Replacements in a nanobody designed against CheD

The starting design was a 125-residue nanobody (VHH) modelled against the probable chemoreceptor glutamine deamidase CheD. Residues are numbered sequentially along each chain, without an antibody numbering scheme.

Target sequence: MTRSLSDDRPDDPADRTGSDAVADAEPTAVTGGPSADDRGRIKVGVGELAVTSEDATLTTSGLGSCVAVALVDERAGVRGLLHAMLPAGEGRTTAASRPAKYVDTGVDTLIAAIDDAGGDPRRLEARVAGGAEMLDLTDAVGPRNVERVGEVLDAAGVPIVASDVGDTVGRTVRFGPDGRLVVRAADGFERAI

Starting design: QVQLVESGGGSVQAGGSLRLSCAASGNISSLKTMGWFRQGPGKEREGVASIFIRLDIPYYTDSVKGRFTISQDNAKNTIYLQMNSLKPEDTAMYFCAGWRSYVLSLSSDDGVNYWGRGTQVTVSS

Backbone model:
Amino acid sequence: MTRSLSDDRPDDPADRTGSDAVADAEPTAVTGGPSADDRGRIKVGVGELAVTSEDATLTTSGLGSCVAVALVDERAGVRGLLHAMLPAGEGRTTAASRPAKYVDTGVDTLIAAIDDAGGDPRRLEARVAGGAEMLDLTDAVGPRNVERVGEVLDAAGVPIVASDVGDTVGRTVRFGPDGRLVVRAADGFERAI
Amino acid sequence: QVQLVESGGGSVQAGGSLRLSCAASGNISSLKTMGWFRQGPGKEREGVASIFIRLDIPYYTDSVKGRFTISQDNAKNTIYLQMNSLKPEDTAMYFCAGWRSYVLSLSSDDGVNYWGRGTQVTVSS
Repeated sequence: MTRSLSDDRPDDPADRTGSDAVADAEPTAVTGGPSADDRGRIKVGVGELAVTSEDATLTTSGLGSCVAVALVDERAGVRGLLHAMLPAGEGRTTAASRPAKYVDTGVDTLIAAIDDAGGDPRRLEARVAGGAEMLDLTDAVGPRNVERVGEVLDAAGVPIVASDVGDTVGRTVRFGPDGRLVVRAADGFERAI
Repeated sequence: QVQLVESGGGSVQAGGSLRLSCAASGNISSLKTMGWFRQGPGKEREGVASIFIRLDIPYYTDSVKGRFTISQDNAKNTIYLQMNSLKPEDTAMYFCAGWRSYVLSLSSDDGVNYWGRGTQVTVSS
């Protein structure tokens, strides 16, 4: 069963209308703009994660069958973003491997880093995006990633408060200080969840 | 303010080894992640390895996995990069980086708060 989008209309952020331009080119920012270095951007690649207690925007792209897990403790102002590829690490998480490659070890590491940064795991809320279904030519990794995210977050007591998962489209996400996850699907629309 | 100072660069034949060091000073309690980037001739700067200081979790780019080891000595506020089985394509200026965030990401240098001046590594074929 494909989990549908949480809302069919995003809240009133700047992305409430359909995008008329794909932002595949970085906006050519005037270097004299506001203190971008105070807020910055942290790009999270495939099989990577980041946690910040500052106002940086966490971004990741290339979400086909991979899944993005965004966790926030709004009270503490601590956020984390994971881009996981596969459901389970099968016990190899402590080797010199990539803990963020897998949903189970990635979420565990994300929570541990949030805790160390001053967040409270008991206050975390999760937003999830990605997990596109490939046709029957694959192991259905996307749906398995989504299922595993639900299992791991439930075991950790972290509610999923919004999701944009499944379907057959690629996605890009931004996770800003407002605690909302902005999802842009390949169709060009952005929606905040 | 944090200051990062690299050392240990030099020239070596392919197959050889080097160990880089990066000593941190100043407000080091603010650092969550430290790591290494490199910039080869005519290339863009790319991530090499990073480590979560308090959690002691290392991360490596694919091209160095199995050959390089990042480690730390918290008593000296220093991270190391042990580079083994060096190849000519490892030739680069190596920069120490520091983040005030936990960043297990080497796909860009976004969010880096502090940079060292770099140390040159040259691997001859």

The nanobody's CDR3 ran along the target strand around Glu48 and Leu49, pairing backbones with Leu49 and Val51, while its Ser105, Ser107 and CDR2 residue Tyr59 hydrogen-bonded to Glu48. CDR2 also leaned on the target helix bearing Ala112, Ala113 and Asp116, and framework Asp62 formed a salt bridge with the target's Arg98. All structures and binding effects here were computed with a model, and none was measured. Each mutant was made from the running best and compared with it.

The first mutant, V103I, lengthened a CDR3 side chain that rested on the target's Ile42. The modelled interface deteriorated. Ile103 reached Ala50 as well, but the binder moved, losing its salt bridge from Asp110 to the target's Arg41 and its hydrogen bond from Ser105 to the Lys43 backbone. The extra methyl group may have displaced the loop.

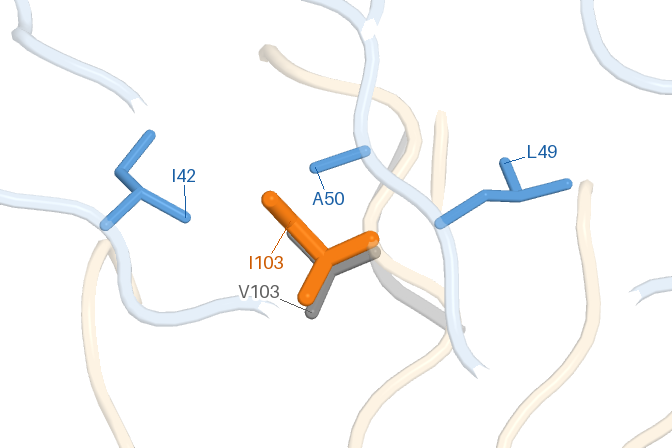
V103I near target Ile42, Leu49 and Ala50, with the old binder laid onto the new pose, the old side chain gray, the new one orange and target residues blue. Here and below, any dashes link polar atoms that lie close in one sampled model; the text counts only contacts that most of the models share.

R54L and I57W were made together in CDR2, where Arg54 formed a salt bridge with the target's Asp116 and Ile57 grazed Pro99 and Thr109. Predicted affinity fell sharply. The model could not place this mutant reliably, so its contacts were unknown. The lost charge, the bulky indole or both could have been responsible.

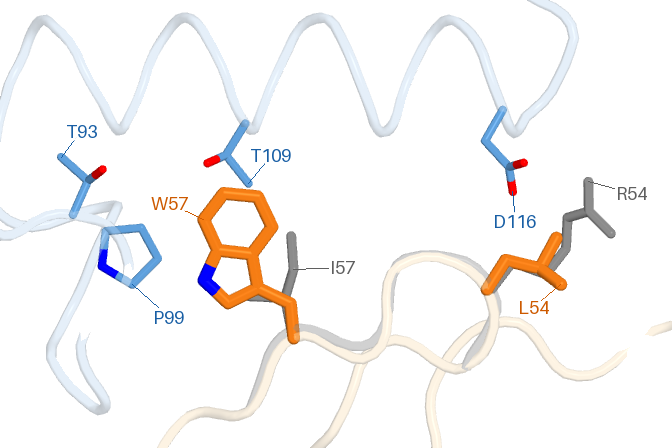
R54L and I57W laid onto the earlier design's pose, with target Thr93, Pro99, Thr109 and Asp116.

I57L changed only the branching of the side chain that brushed the target's Pro99 and Thr109. The modelled interface deteriorated. Leu57 retained just a faint contact with Thr109, and the binder shifted. Since the two residues are equally large and similarly hydrophobic, shape probably mattered here.

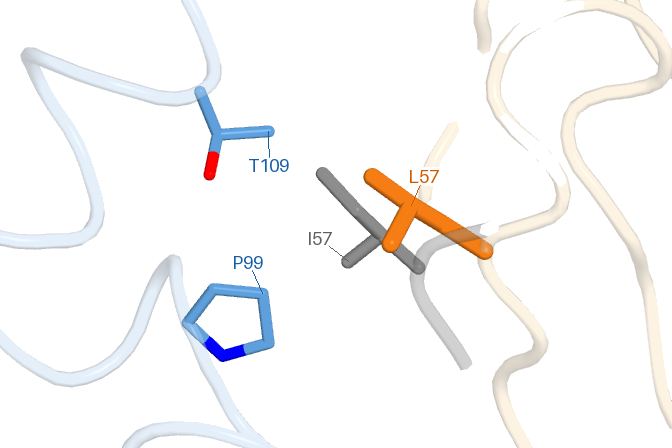
I57L beside target Pro99 and Thr109.

R54Y put an aromatic ring in place of the arginine paired with the target's Asp116. Predicted affinity fell steeply. Tyr54 hardly reached the aspartate, and the binder's Val103 came away from Ile42. The binder's Lys32 formed its own salt bridge to Asp116, which evidently did not make up for the arginine's long, positively charged side chain.

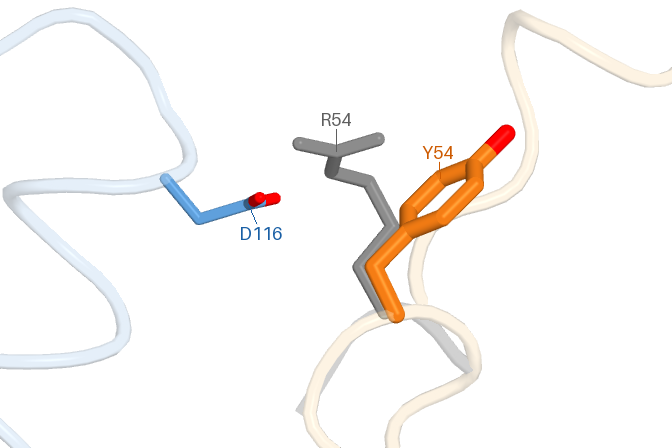
R54Y beside target Asp116, with the old binder laid onto the new pose.

P58S replaced a CDR2 proline that lay at the edge of the target's Ser97. The modelled interface improved, and this mutant became the running best. Ser58 was just as peripheral, but the binder's Tyr102 settled against Val51 in the adjusted pose. Removing the proline ring may have let CDR2 relax, since no new contact at the position itself explained the gain.

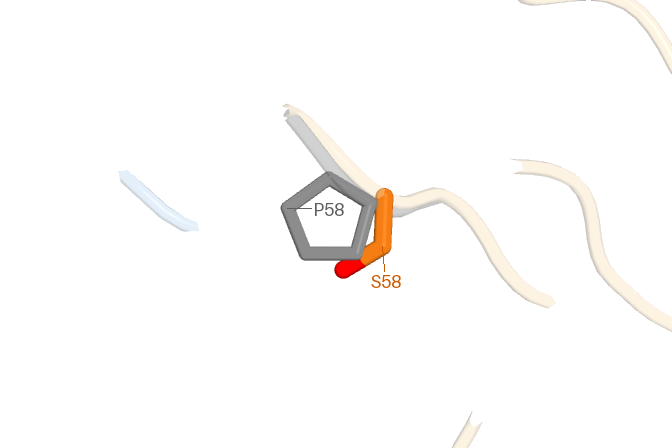
P58S, with no target residue close enough to be drawn.

Y102P altered a CDR3 tyrosine that lay against the target's Val51, Ala113 and Asp116, hydrogen-bonding to the Asp116 side chain and, through its backbone, to Val51. Predicted affinity rose, and the replacement was carried forward. Pro102 kept the backbone bond and nestled among Val51, Ala113 and Ala117. The tyrosine's bond to Asp116 was lost, while the binder's Lys32 reached that residue's backbone. A compact nonpolar ring probably suited this alanine-lined patch, and it may also have stiffened the loop.

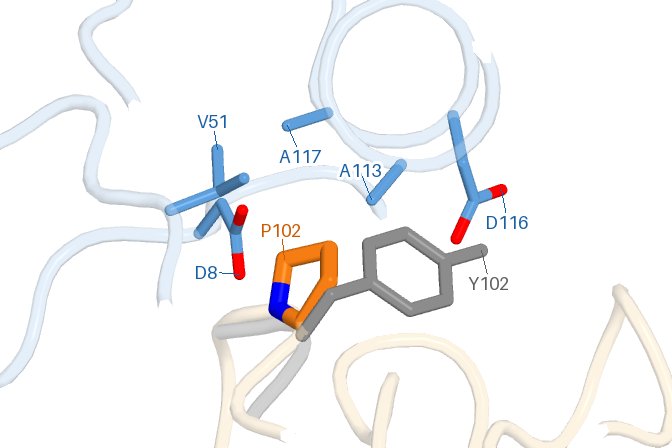
Y102P among target Val51, Ala113, Asp116 and Ala117, with the old binder laid onto the new pose.

D110W replaced a CDR3 aspartate that by then touched the target's Ile42 and hydrogen-bonded to the Lys43 backbone. The modelled interface deteriorated. Trp110 lay against Arg41 and made neither earlier contact. A small acidic group was probably the better match for this loop, with its basic residues and accessible backbone.

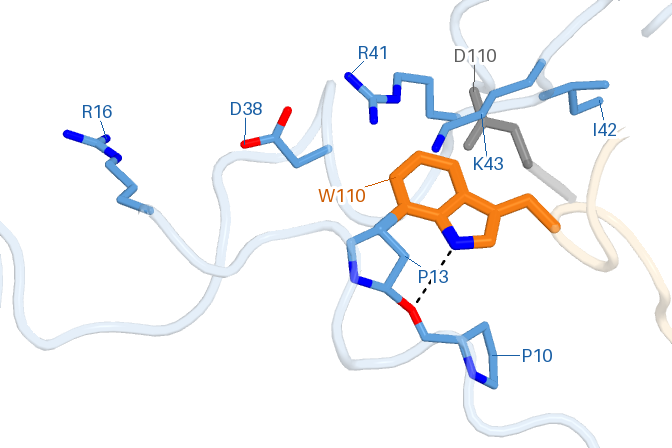
D110W near target Arg41, Ile42 and Lys43.

The next mutant combined F52I in CDR2 with S101E in CDR3. Phe52 sat against the target's Leu49 and Ala113, while Ser101 only skimmed Val51 and Thr52. Predicted affinity rose, and both replacements entered the running best. Ile52 gave up the phenylalanine's contacts and merely brushed Asp116. Glu101 lay along Thr52 and hydrogen-bonded to the backbone and side chain of Ser53, despite the nearby negative charge of Glu54. Those bonds were a plausible source of the gain, but neither replacement was tested alone.

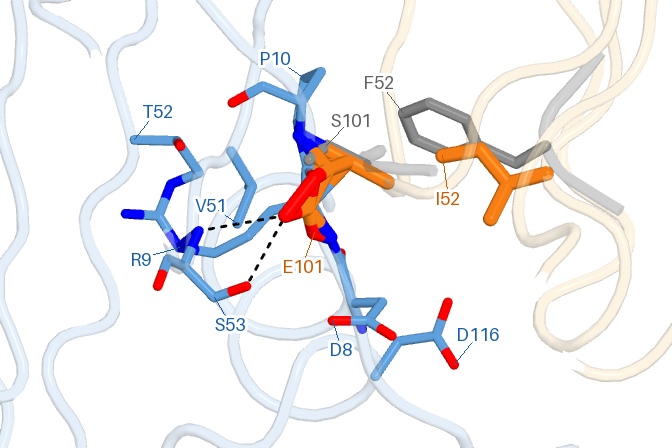
F52I and S101E with target Val51, Thr52, Ser53 and Asp116.

S58T added a methyl group to a binder serine in glancing contact with the target's Ala96, Ser97 and Pro99. The modelled interface was essentially unchanged, and serine stayed. Thr58 made the same faint contacts, suggesting that either small polar residue fitted this edge.

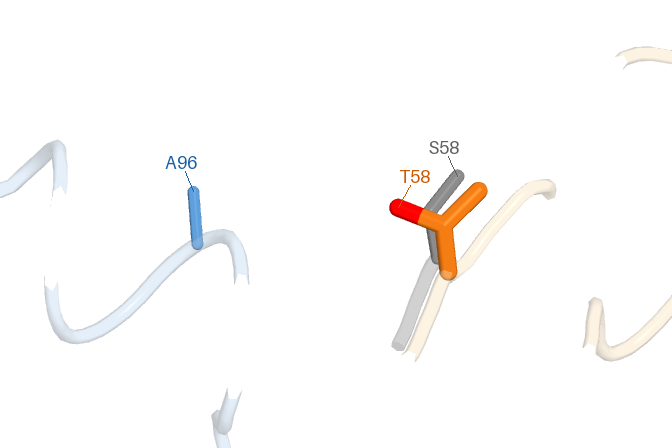
S58T beside target Ala96.

I57H placed a polar ring where the binder's isoleucine now leaned on the target's Thr109. The modelled interface deteriorated badly. His57 kept that contact and even added a hydrogen bond to Thr109, so the contacts did not explain the loss. Together with the leucine result, it suggested a need for isoleucine's particular branched, nonpolar shape.

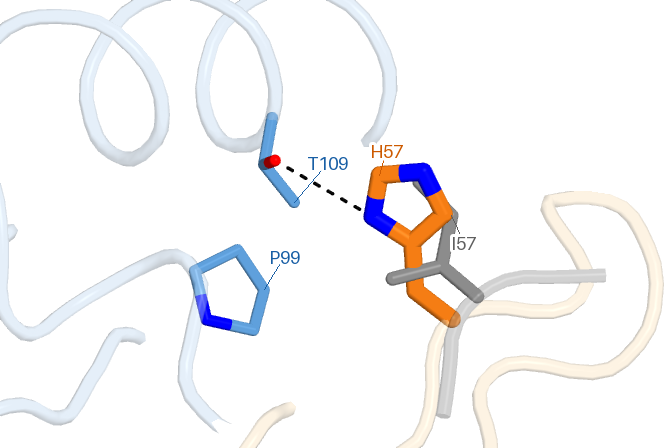
I57H beside target Pro99 and Thr109.

R54L was next paired with L106N in CDR3. Arg54 still lay against the target's Asp116, though without its salt bridge, and Leu106 bonded to Glu48 through its backbone. Predicted affinity fell a long way. Leu54 and Asn106 both preserved those contacts, leaving no obvious cause. The result agreed with the earlier losses on replacing Arg54, but the asparagine could also have contributed.

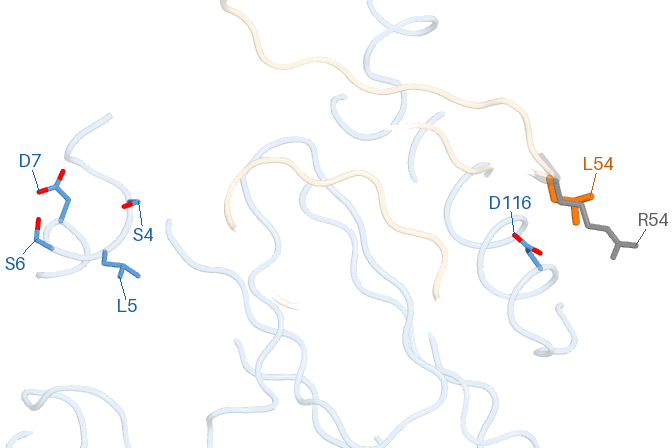
R54L, one of the two replacements, with target Asp116 and Ser4 to Asp7.

S105H enlarged one of the CDR3 serines that hydrogen-bonded to the target's Glu48. Predicted affinity held about level, and the running best stood. His105 also bonded to Glu48, so the position seemed to accept a larger side chain that could still donate a hydrogen bond.

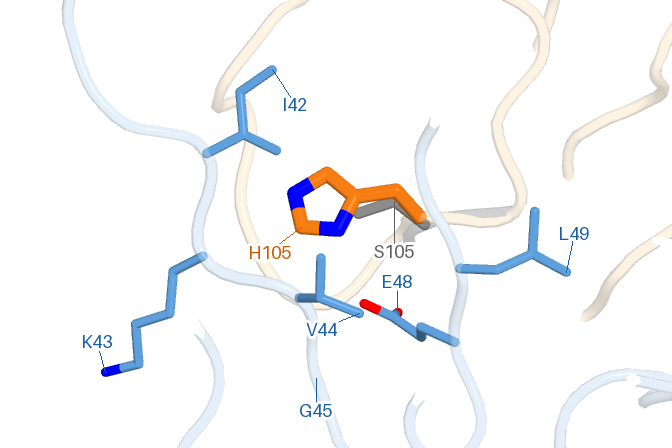
S105H near target Ile42, Lys43, Gly45 and Glu48.

L106N and S107M changed neighbouring CDR3 residues that both bonded to the target's Glu48 through their backbones, with Ser107 adding a bond from its hydroxyl. The modelled interface deteriorated greatly. The backbone bonds survived and Met107 lay against Glu48, but the hydroxyl bond was gone, as was the bond from the binder's Tyr59 to Glu48. A poorer network around the glutamate was one possible cause and the loss of leucine another.

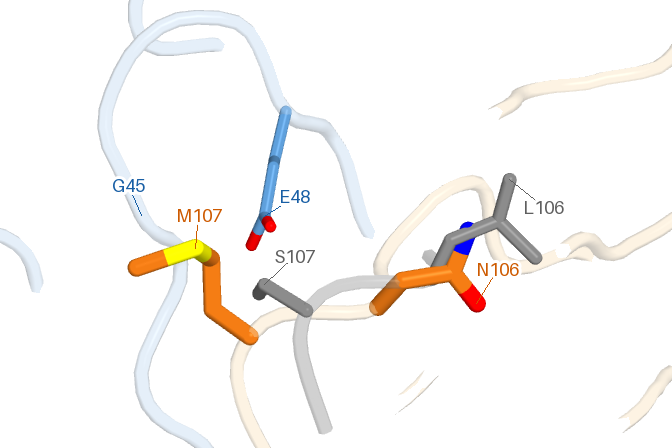
L106N and S107M near target Gly45 and Glu48.

S107E, made alone, put an acid in place of the same serine bonded to the target's Glu48. Predicted affinity showed little change, and the replacement was not kept. Glu107 retained the backbone bond and touched Gly45 and Glu48, which may have offset the like charges and the lost side-chain bonds from positions 105 and 107. The serine hydroxyl thus appeared dispensable, casting more suspicion on L106N in the previous mutant.

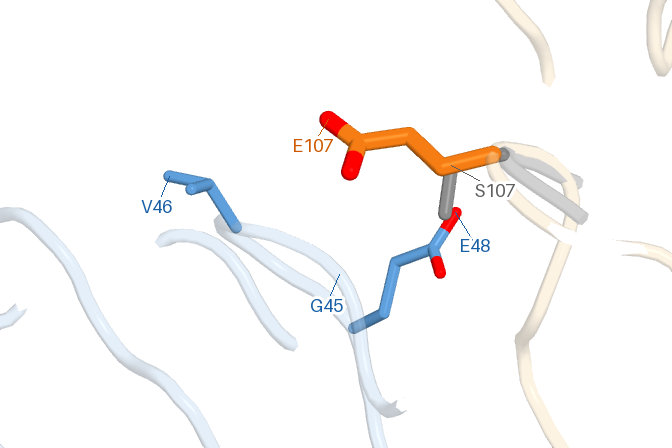
S107E near target Gly45, Val46 and Glu48.

R100G removed a CDR3 side chain that had begun in a salt bridge with the target's Glu54 but now scarcely reached it. The modelled interface remained much the same, and arginine was retained. Gly100 made no lasting contact with the target, which suggested that the arginine had been contributing little by this stage.

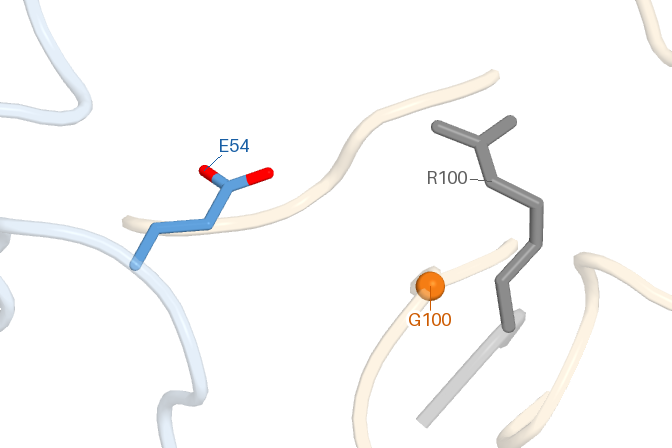
R100G near target Glu54.

K32R exchanged one basic residue for another in CDR1, where the lysine lightly touched the target's Asp116. Predicted affinity neither rose nor fell appreciably, so lysine stayed. Arg32 hydrogen-bonded to the Asp116 backbone while the binder's Pro102 lost contact with that residue, perhaps an even trade.

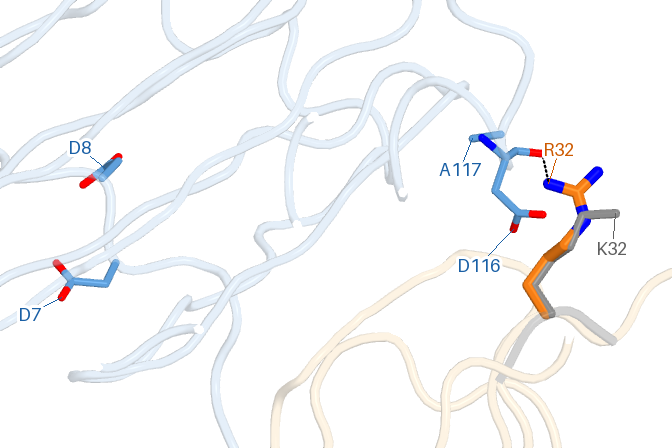
K32R near target Asp7, Asp8, Asp116 and Ala117.

E101D and L104W were combined in CDR3. Glu101 touched the target's Thr52 and bonded to Ser53, while Leu104 paired backbones with Leu49 and filled space beside Leu49 and Pro99. Predicted affinity fell heavily. Asp101 kept the Ser53 bonds, and Trp104 kept the leucine's contacts while spreading onto Glu48, Arg98 and Ala100. However, the salt bridge from the binder's Asp62 to Arg98 broke. The indole may have crowded that region, although the shorter acid could not be ruled out as a cause.

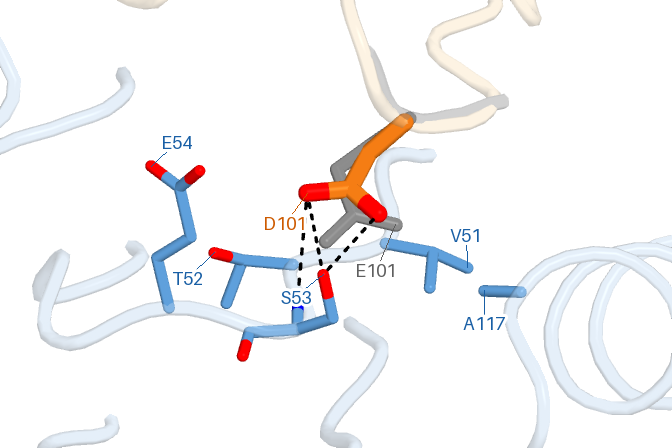
E101D, one of the two replacements, with target Val51, Thr52, Ser53 and Glu54 and the old binder laid onto the new pose.

The best design overall carried F52I, P58S, S101E and Y102P. Its predicted affinity was far higher than that of the starting design, and its interface was modelled with confidence.

Final design: QVQLVESGGGSVQAGGSLRLSCAASGNISSLKTMGWFRQGPGKEREGVASIIIRLDISYYTDSVKGRFTISQDNAKNTIYLQMNSLKPEDTAMYFCAGWREPVLSLSSDDGVNYWGRGTQVTVSS

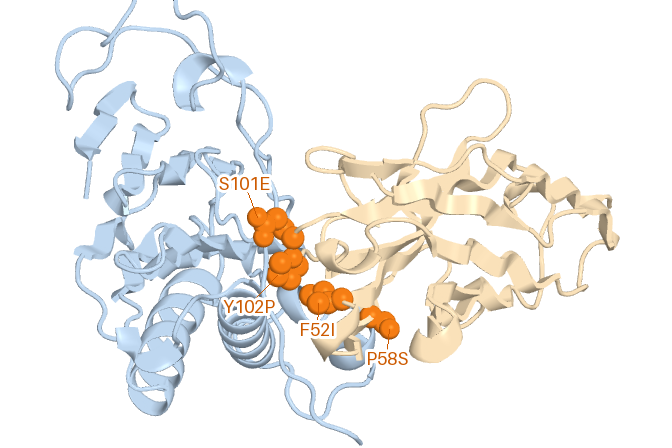
The whole final complex, with the target pale blue, the binder pale orange and side chains that differ from the start as orange spheres.

Overall, the predictions favored a CDR3 laid along the target's Glu48 to Ser53 stretch, with Leu104 pairing backbones with Leu49 and with Tyr59 and residues 105 to 107 supplying hydrogen bonds to Glu48. Nonpolar side chains of modest size suited the binder's core contacts: proline at 102 against Val51, Ala113 and Ala117, valine at 103 by Ala50, leucine at 104 by Leu49 and Pro99, and isoleucine at 57 against Thr109. Around these, the favored design had Arg54 at the target's Asp116, Asp62 at Arg98, Asp110 at the Lys43 backbone and Glu101 at Ser53, the last tested only alongside Ile52. A small polar residue was preferred to proline at 58, while positions 32, 100, 105 and 107 tolerated the single replacements tried.

The predictions argued against replacing Arg54 or Ile57, enlarging Val103 or putting tryptophan at 110. Asparagine at 106 and tryptophan at 104 were also suspect, though both appeared only in double mutants. Extra contacts from a larger side chain were no assurance of higher predicted affinity, particularly when neighbouring polar bonds were lost.